Researcher: The target is a hydrogenase maturation protease from Thermofilum: MPRAVIIGLGNRLAGDDAFGVLAAEALRECGAPAETVELEVFEAVELLRGAEKAIVVDVVSTEWGNLGEVVALEVLFENIDAEIFRGLWAHRVTPVQLLATAWGVGAFRGKAWVVGVVSDQLEFLSSVSQRTASSFRKVCEVISGLLPELHVDCSCAEKEFSRKLAQPLL

The starting design is a 76-residue minibinder: MRERERERILRRIREIAESEGYPEVRSYRYDLDPDSYGLFFTLFSPDGRDAIVIFARYDDDGDRERVDRFVRIRRR

This is the structural model for those sequences.
Amino acid sequence: MPRAVIIGLGNRLAGDDAFGVLAAEALRECGAPAETVELEVFEAVELLRGAEKAIVVDVVSTEWGNLGEVVALEVLFENIDAEIFRGLWAHRVTPVQLLATAWGVGAFRGKAWVVGVVSDQLEFLSSVSQRTASSFRKVCEVISGLLPELHVDCSCAEKEFSRKLAQPLL
Amino acid sequence: MRERERERILRRIREIAESEGYPEVRSYRYDLDPDSYGLFFTLFSPDGRDAIVIFARYDDDGDRERVDRFVRIRRR
Repeated sequence: MPRAVIIGLGNRLAGDDAFGVLAAEALRECGAPAETVELEVFEAVELLRGAEKAIVVDVVSTEWGNLGEVVALEVLFENIDAEIFRGLWAHRVTPVQLLATAWGVGAFRGKAWVVGVVSDQLEFLSSVSQRTASSFRKVCEVISGLLPELHVDCSCAEKEFSRKLAQPLL
Repeated sequence: MRERERERILRRIREIAESEGYPEVRSYRYDLDPDSYGLFFTLFSPDGRDAIVIFARYDDDGDRERVDRFVRIRRR
């Protein structure tokens, strides 16, 4: 079967920016090939190495839709010079930057998507908003449609995601 | 970043947006990395279904701008 990887990207201490991390943890608990990335970009490149399909799960800006909306964004690469990414790491890496880095260094040549929830709530030391959290089942269903070979168990993942939301923030 | 350098980069970004068919982009965002001397811009199409991501960066040897288009994003 072609190798696929799901990457949850975010900051678990920054409101809705925790969504991708918690989503990936829930998916992993239920057997999906999901990993989390918060700050270690070159480790994330290694997670993408040789993958034929990749999905990055994160929140996305309101330029993409209404708050709480789930979007699937196909990412298409052009000729990318790896040198572009030298010294890139002072800020939170976006899903596109991660994928482009892996592409630029030659580690990843597969198909890529961002599956995102539209959000504007990224306050430090806040938890995931109810609106964003309630979108998890739809996110899982979109992932399942893009990667049907994984047979993602969204009933399991939804239960695990709810459990993680109930855990104390710190 | 110095105001003069920001203005020059923004002018170049507008030129690229126009050449890509976005003479009036709906919005754009950028990220500054102080260690890389570069900016990522996401230029959103007027209908909200597409974006392009570009990187603008100075040459290691001076003021020369390098602007690369590297990603197209399509909403499904």

How does it sit on the target?

Modeller: All structures and binding outcomes here are computed, not measured. The binder's fourth strand pairs with a target strand, its Phe70, Arg72, Arg74 and terminal Arg76 making backbone hydrogen bonds to target Glu78, Leu76, Glu74 and Ala72. Binder Phe44, Ala51, Ile73 and Arg75 gather around target Trp64, while binder Phe40 and Phe55 meet target Phe85 and Ile84.

Researcher: What happens with F44K, R57K and R74H?

Modeller: Predicted binding is reduced. Binder Lys44 still touches target Trp64 and bonds to the Glu63 backbone, but offers no aromatic face. Binder Lys57 keeps arginine's hydrogen bond to target Glu83 and loses the one to Ile84, while His74 preserves the strand pairing. The three effects cannot be separated.

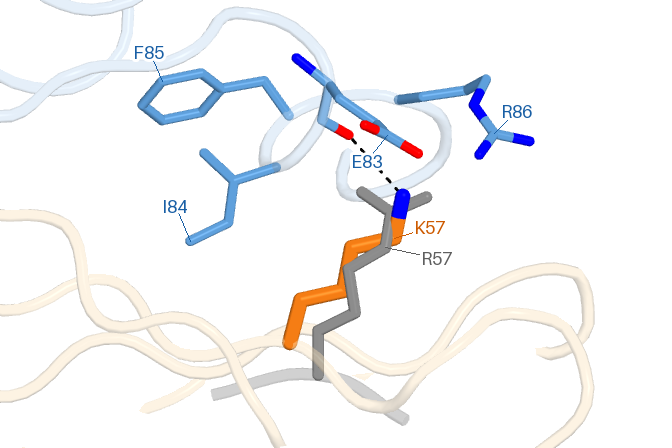
R57K near target Glu83, Ile84 and Arg86, with the old side chain gray, the new one orange and target residues blue. Here and below, any dashes link polar atoms that lie close in one sampled model; the text counts only contacts that most of the models share.

Researcher: And D50Q, in the third strand?

Modeller: Predicted binding is essentially unchanged. The aspartate only grazes target Trp64 and glutamine finds no lasting partner, so the starting sequence remains the working design.

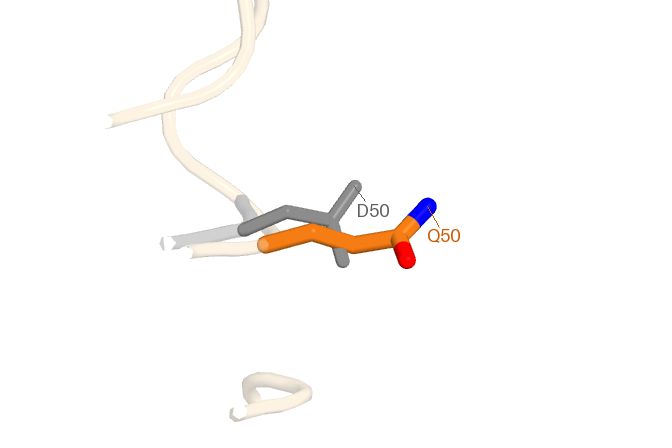
D50Q, with no target residue near enough to draw.

Researcher: What about F44A, D60I and R72M?

Modeller: That trial comes out behind in the prediction, with no reliable pose to read contacts from. Alanine removes the ring lying against target Trp64, and methionine cannot replace arginine's salt bridge to target Glu78, so either may contribute. Binder loop position 60 has no stable contact to lose.

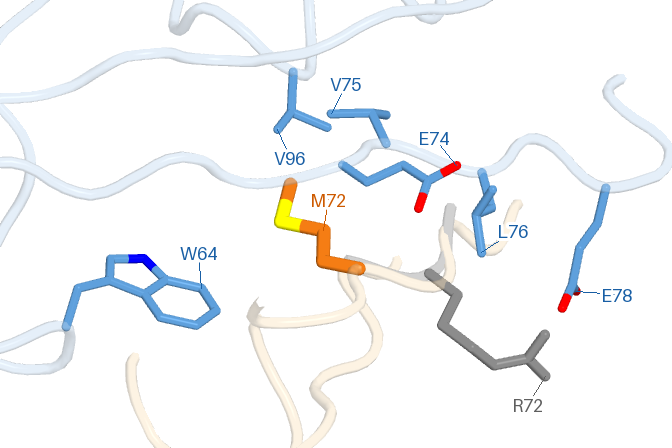
R72M overlaid on the earlier design's pose, near target Leu76 and Glu78.

Researcher: How does R26Y fare, in the first strand?

Modeller: It comes out about level in the prediction and is not kept. Tyrosine rests against target Glu63 as arginine does, suggesting the positive charge adds little here.

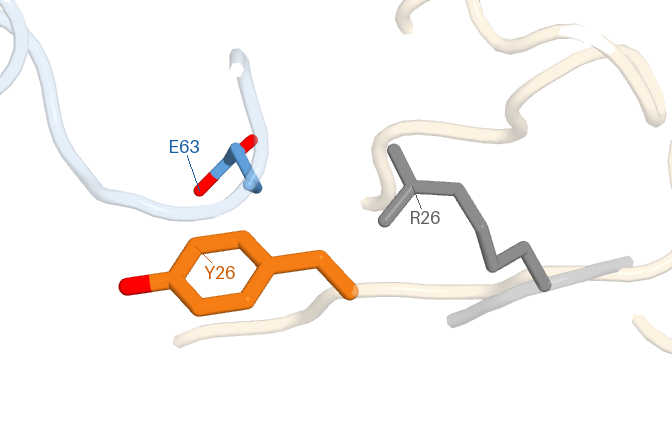
R26Y beside target Glu63, with the old binder overlaid on the new pose.

Researcher: What does F70V do?

Modeller: The modelled interface improves, and the edit enters the working design. Valine keeps the backbone bond to target Glu78 and adds packing against Ile80. Nearby, binder Arg69 gains a salt bridge to target Glu78, and binder Val71 meets target Phe77. Beta-branched residues favor strands, so valine may help this stretch settle against the target.

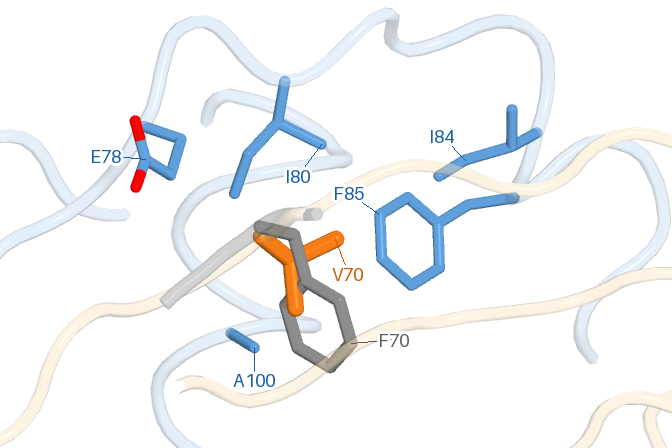
F70V among target Glu78, Ile80, Ile84 and Phe85.

Researcher: And R72Q, along the same strand?

Modeller: Predicted affinity holds about steady, and Arg72 stays. Glutamine keeps the backbone bond to target Leu76 and trades the Glu78 salt bridge for packing on that leucine. Binder Asp33 also gains a hydrogen bond to target His91, so the changes may balance.

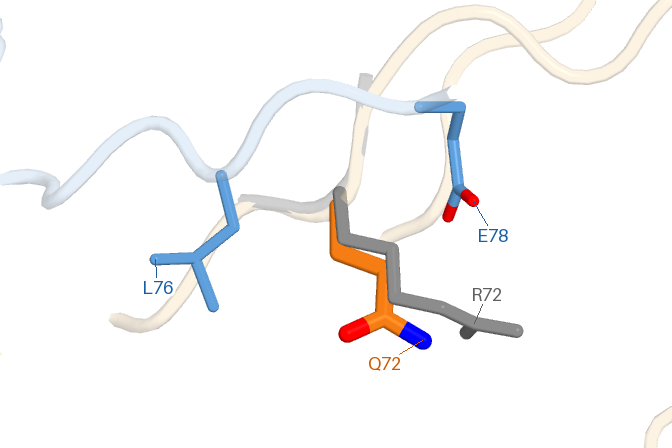
R72Q beside target Leu76 and Glu78.

Researcher: What about G48M, in a loop?

Modeller: Predicted affinity rises, and Met48 is carried forward. Glycine only brushes target Trp64, whereas methionine reaches over to lie against Glu63. That added surface may outweigh two losses: binder Arg69's salt bridge and binder Arg75's packing against target Trp64.

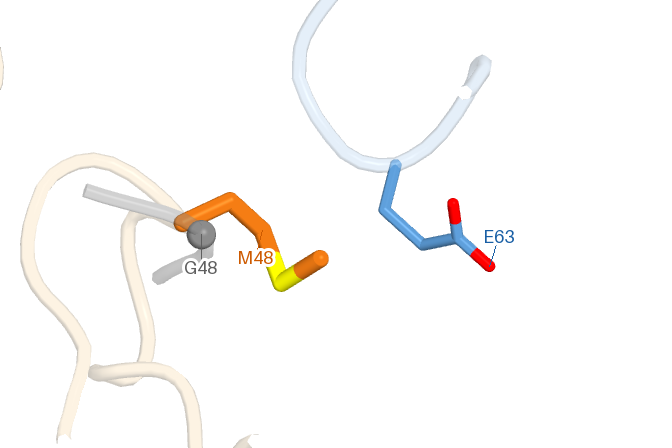
G48M beside target Glu63.

Researcher: What does R72Q do in this working design?

Modeller: Here predicted binding is reduced. Glutamine again swaps the target Glu78 salt bridge for contact with Leu76, while binder Arg69 regains its own bridge to Glu78. The contacts do not explain why the same trade now costs more.

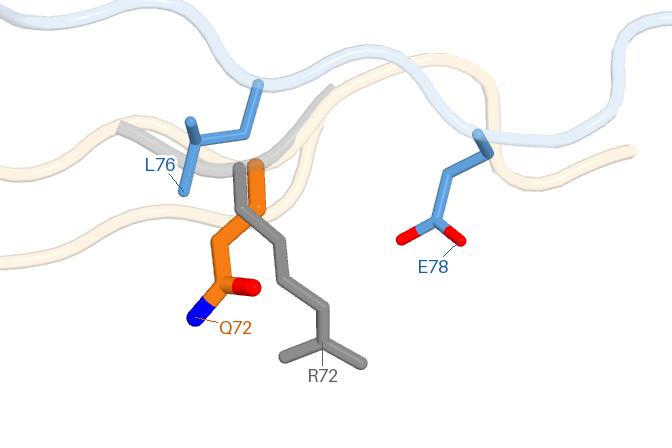
R72Q with target Leu76 and Glu78.

Researcher: And R72Q combined with I13V and P46A?

Modeller: This also comes out behind in the prediction. Glutamine makes the same exchange, and binder positions 13, in the helix, and 46, in a loop, have no lasting target contact before or after. Binder Arg26 loses its salt bridge to target Glu63, and binder Tyr30 leaves target Leu88, though no single edit can be blamed.

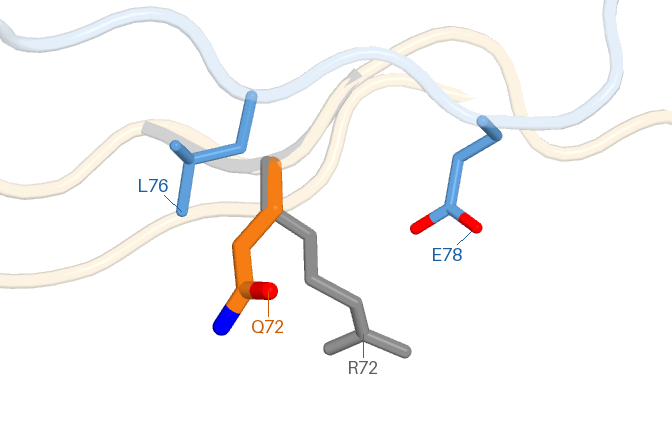
R72Q next to target Leu76 and Glu78.

Researcher: How about E5A, D31Q and V67I?

Modeller: The trio comes out ahead in the prediction and joins the working design. In the first strand, binder Asp31 only skims target Trp89, whereas Gln31 makes a backbone hydrogen bond with target His91. Neighboring binder Tyr30 gains a hydrogen bond to target Gln97. Binder positions 5 and 67 make no stable contact either way, and Met48 and Val70 lose their packing on target Glu63 and Ile80. A better-seated first strand is plausible, but the credit belongs to the set.

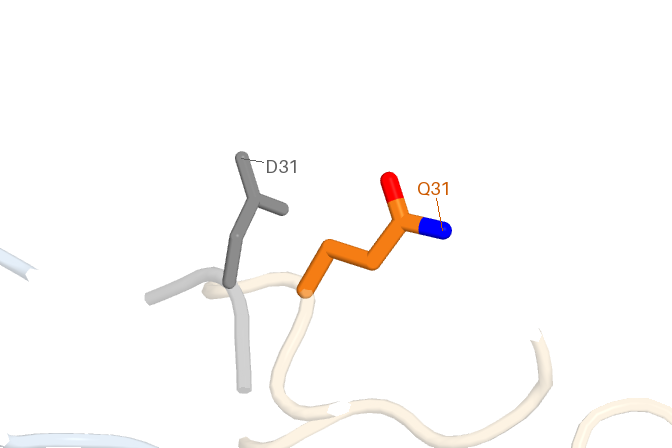
D31Q, with no target residue within drawing range.

Researcher: What happens with R69A, in the fourth strand?

Modeller: The modelled interface deteriorates. Arginine lies against target Glu78, while alanine touches Ile80 instead. Farther off, binder Tyr30 and Gln31 lose their hydrogen bonds to the target, suggesting that the binder shifts at the first strand's expense.

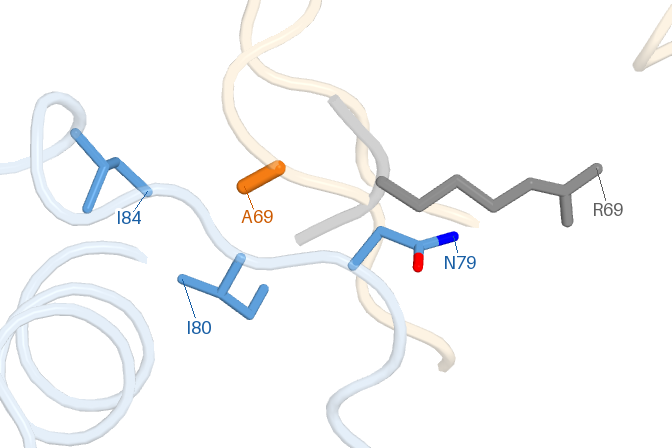
R69A near target Asn79, Ile80 and Ile84, with the old binder overlaid on the new pose.

Researcher: And F44E, in the second strand?

Modeller: Predicted affinity falls sharply, and no dependable pose emerges. The phenylalanine covers target Glu63 and Trp64. Glutamate would remove that aromatic packing and put one negative charge beside another, a likely reason for so large a loss from one edit.

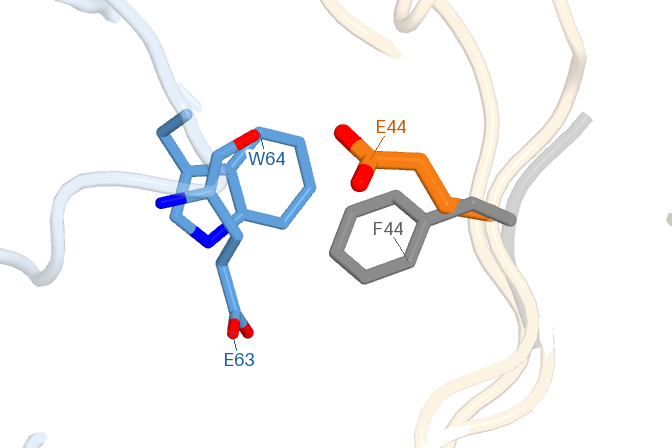
F44E overlaid on the earlier design's pose, beside target Glu63 and Trp64.

Researcher: What about F44V, V70P and I73L?

Modeller: Predicted binding is greatly reduced. Binder Val44 still touches target Glu63 and Trp64, with a smaller side chain. Pro70 keeps the backbone bond but moves from target Phe85 to Ile80. Binder Leu73 keeps target Trp64 and swaps target Leu73 for Val75 and Val96. Binder Phe40 also loses target Phe85 and Leu88. All three replacements are nonpolar, so shape probably matters as well as hydrophobicity.

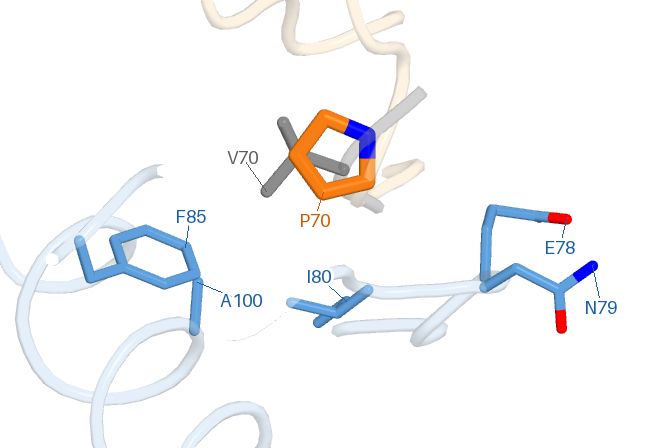
V70P near target Glu78, Ile80 and Phe85.

Researcher: How do Y30E, F40V and F55Q fare?

Modeller: They come out far behind in the prediction. The original rings, on three binder strands, together cover target Ile84, Phe85, Leu88, His91 and Gln97. Afterwards binder Glu30 has no stable partner, Val40 hardly reaches target Gln97, and Gln55 only grazes target Trp89. Smaller or polar side chains apparently cannot cover this largely hydrophobic patch, although each ring's share is unknown.

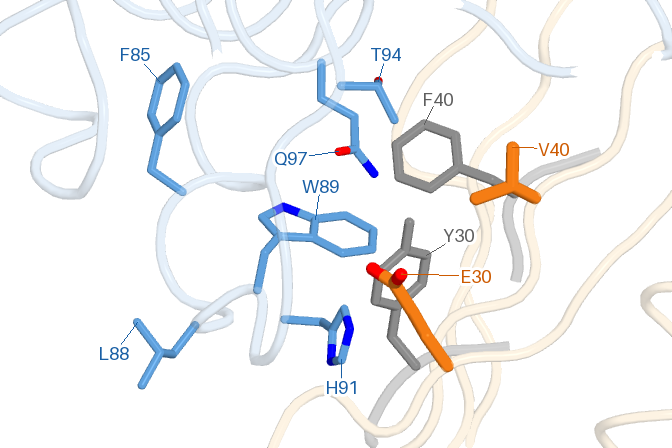
Y30E and F40V with target Phe85, Leu88, His91 and Gln97.

Researcher: And F44K, F55M and I73W?

Modeller: The modelled interface deteriorates severely, leaving the binder's placement uncertain. Lysine removes the ring against target Trp64, and methionine the one against target Ile84 and Phe85. Tryptophan may be too bulky for isoleucine's place beside target Trp64 and Leu73. Any of these could contribute.

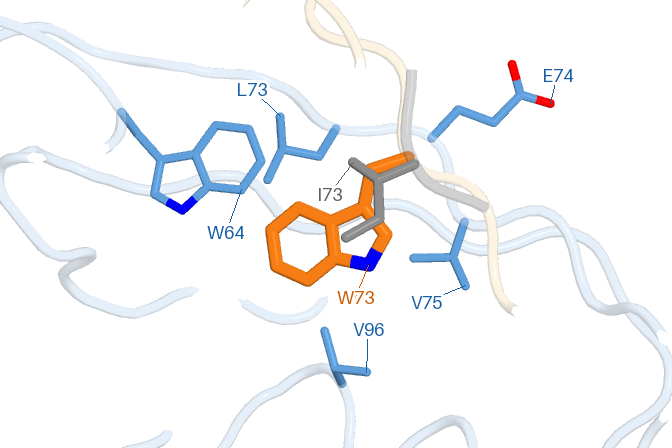
I73W among target Trp64, Leu73, Val75 and Val96.

Researcher: What does L32N do, in the first strand?

Modeller: Predicted affinity falls. Asparagine keeps leucine's contacts with target Gly87 and Leu88 and adds a hydrogen bond to the Leu88 backbone. However, binder Tyr30 and Gln31 lose target His91, and binder Phe40 loses target Leu88. Tyr30 finds other packing, but the gains seem not to repay the rearrangement.

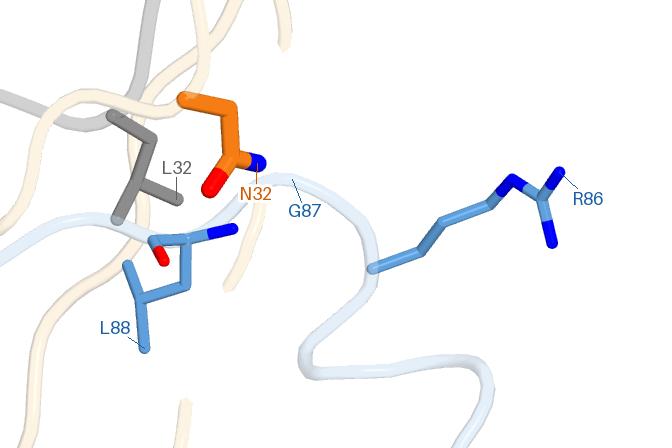
L32N beside target Arg86, Gly87 and Leu88.

Researcher: What about R69N, R75F and R76W?

Modeller: Predicted binding is much reduced, with no trustworthy pose. In the working design, Arg69 touches target Glu78, Arg75 forms a salt bridge to target Glu69 and bonds to the Trp64 backbone, and Arg76 pairs with target Ala72. Removing three positive charges along an acidic edge may be the cause, as may the two bulky rings.

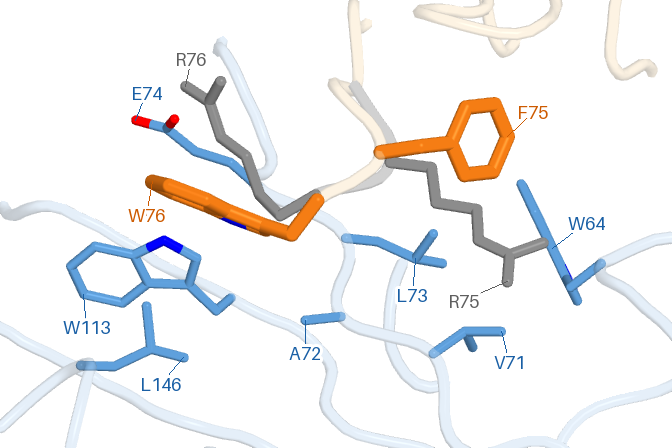
R75F and R76W near target Trp64, Val71, Ala72 and Glu74.

Researcher: Which design is best overall?

Modeller: The working design carrying E5A, D31Q, G48M, V67I and F70V. It comes out far ahead of the start in the prediction, with a confidently modelled interface.

Its sequence is: MRERARERILRRIREIAESEGYPEVRSYRYQLDPDSYGLFFTLFSPDMRDAIVIFARYDDDGDRERIDRVVRIRRR

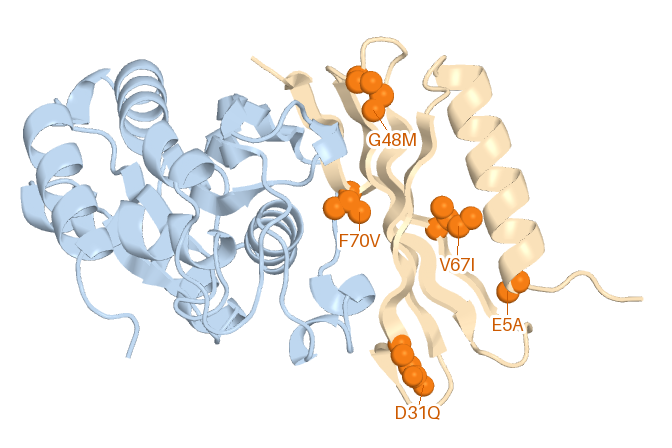
The whole final complex, with the target pale blue, the binder pale orange and side chains that differ from the start as orange spheres.

Researcher: So what does this target want from a binder?

Modeller: The predictions favor a strand paired with target Ala72 through Glu78, with valine preferred over phenylalanine at binder position 70. They favor keeping binder arginines at 69, 72 and 75, near target Glu78 and Glu69, though Arg72's value depends on the surrounding sequence.

They also favor close nonpolar packing on two patches: binder Phe44, Ala51 and Ile73 around target Trp64, and binder Tyr30, Leu32, Phe40 and Phe55 across target Ile84, Phe85 and Leu88. Binder Tyr30 and Gln31 add hydrogen bonds to target Gln97 and His91. In these patches, single edits support Phe44 and Leu32, while the rest is inferred from contacts or combined edits.

The predictions argue against an acid at binder position 44, asparagine at 32, and stripping several interface rings or arginines at once.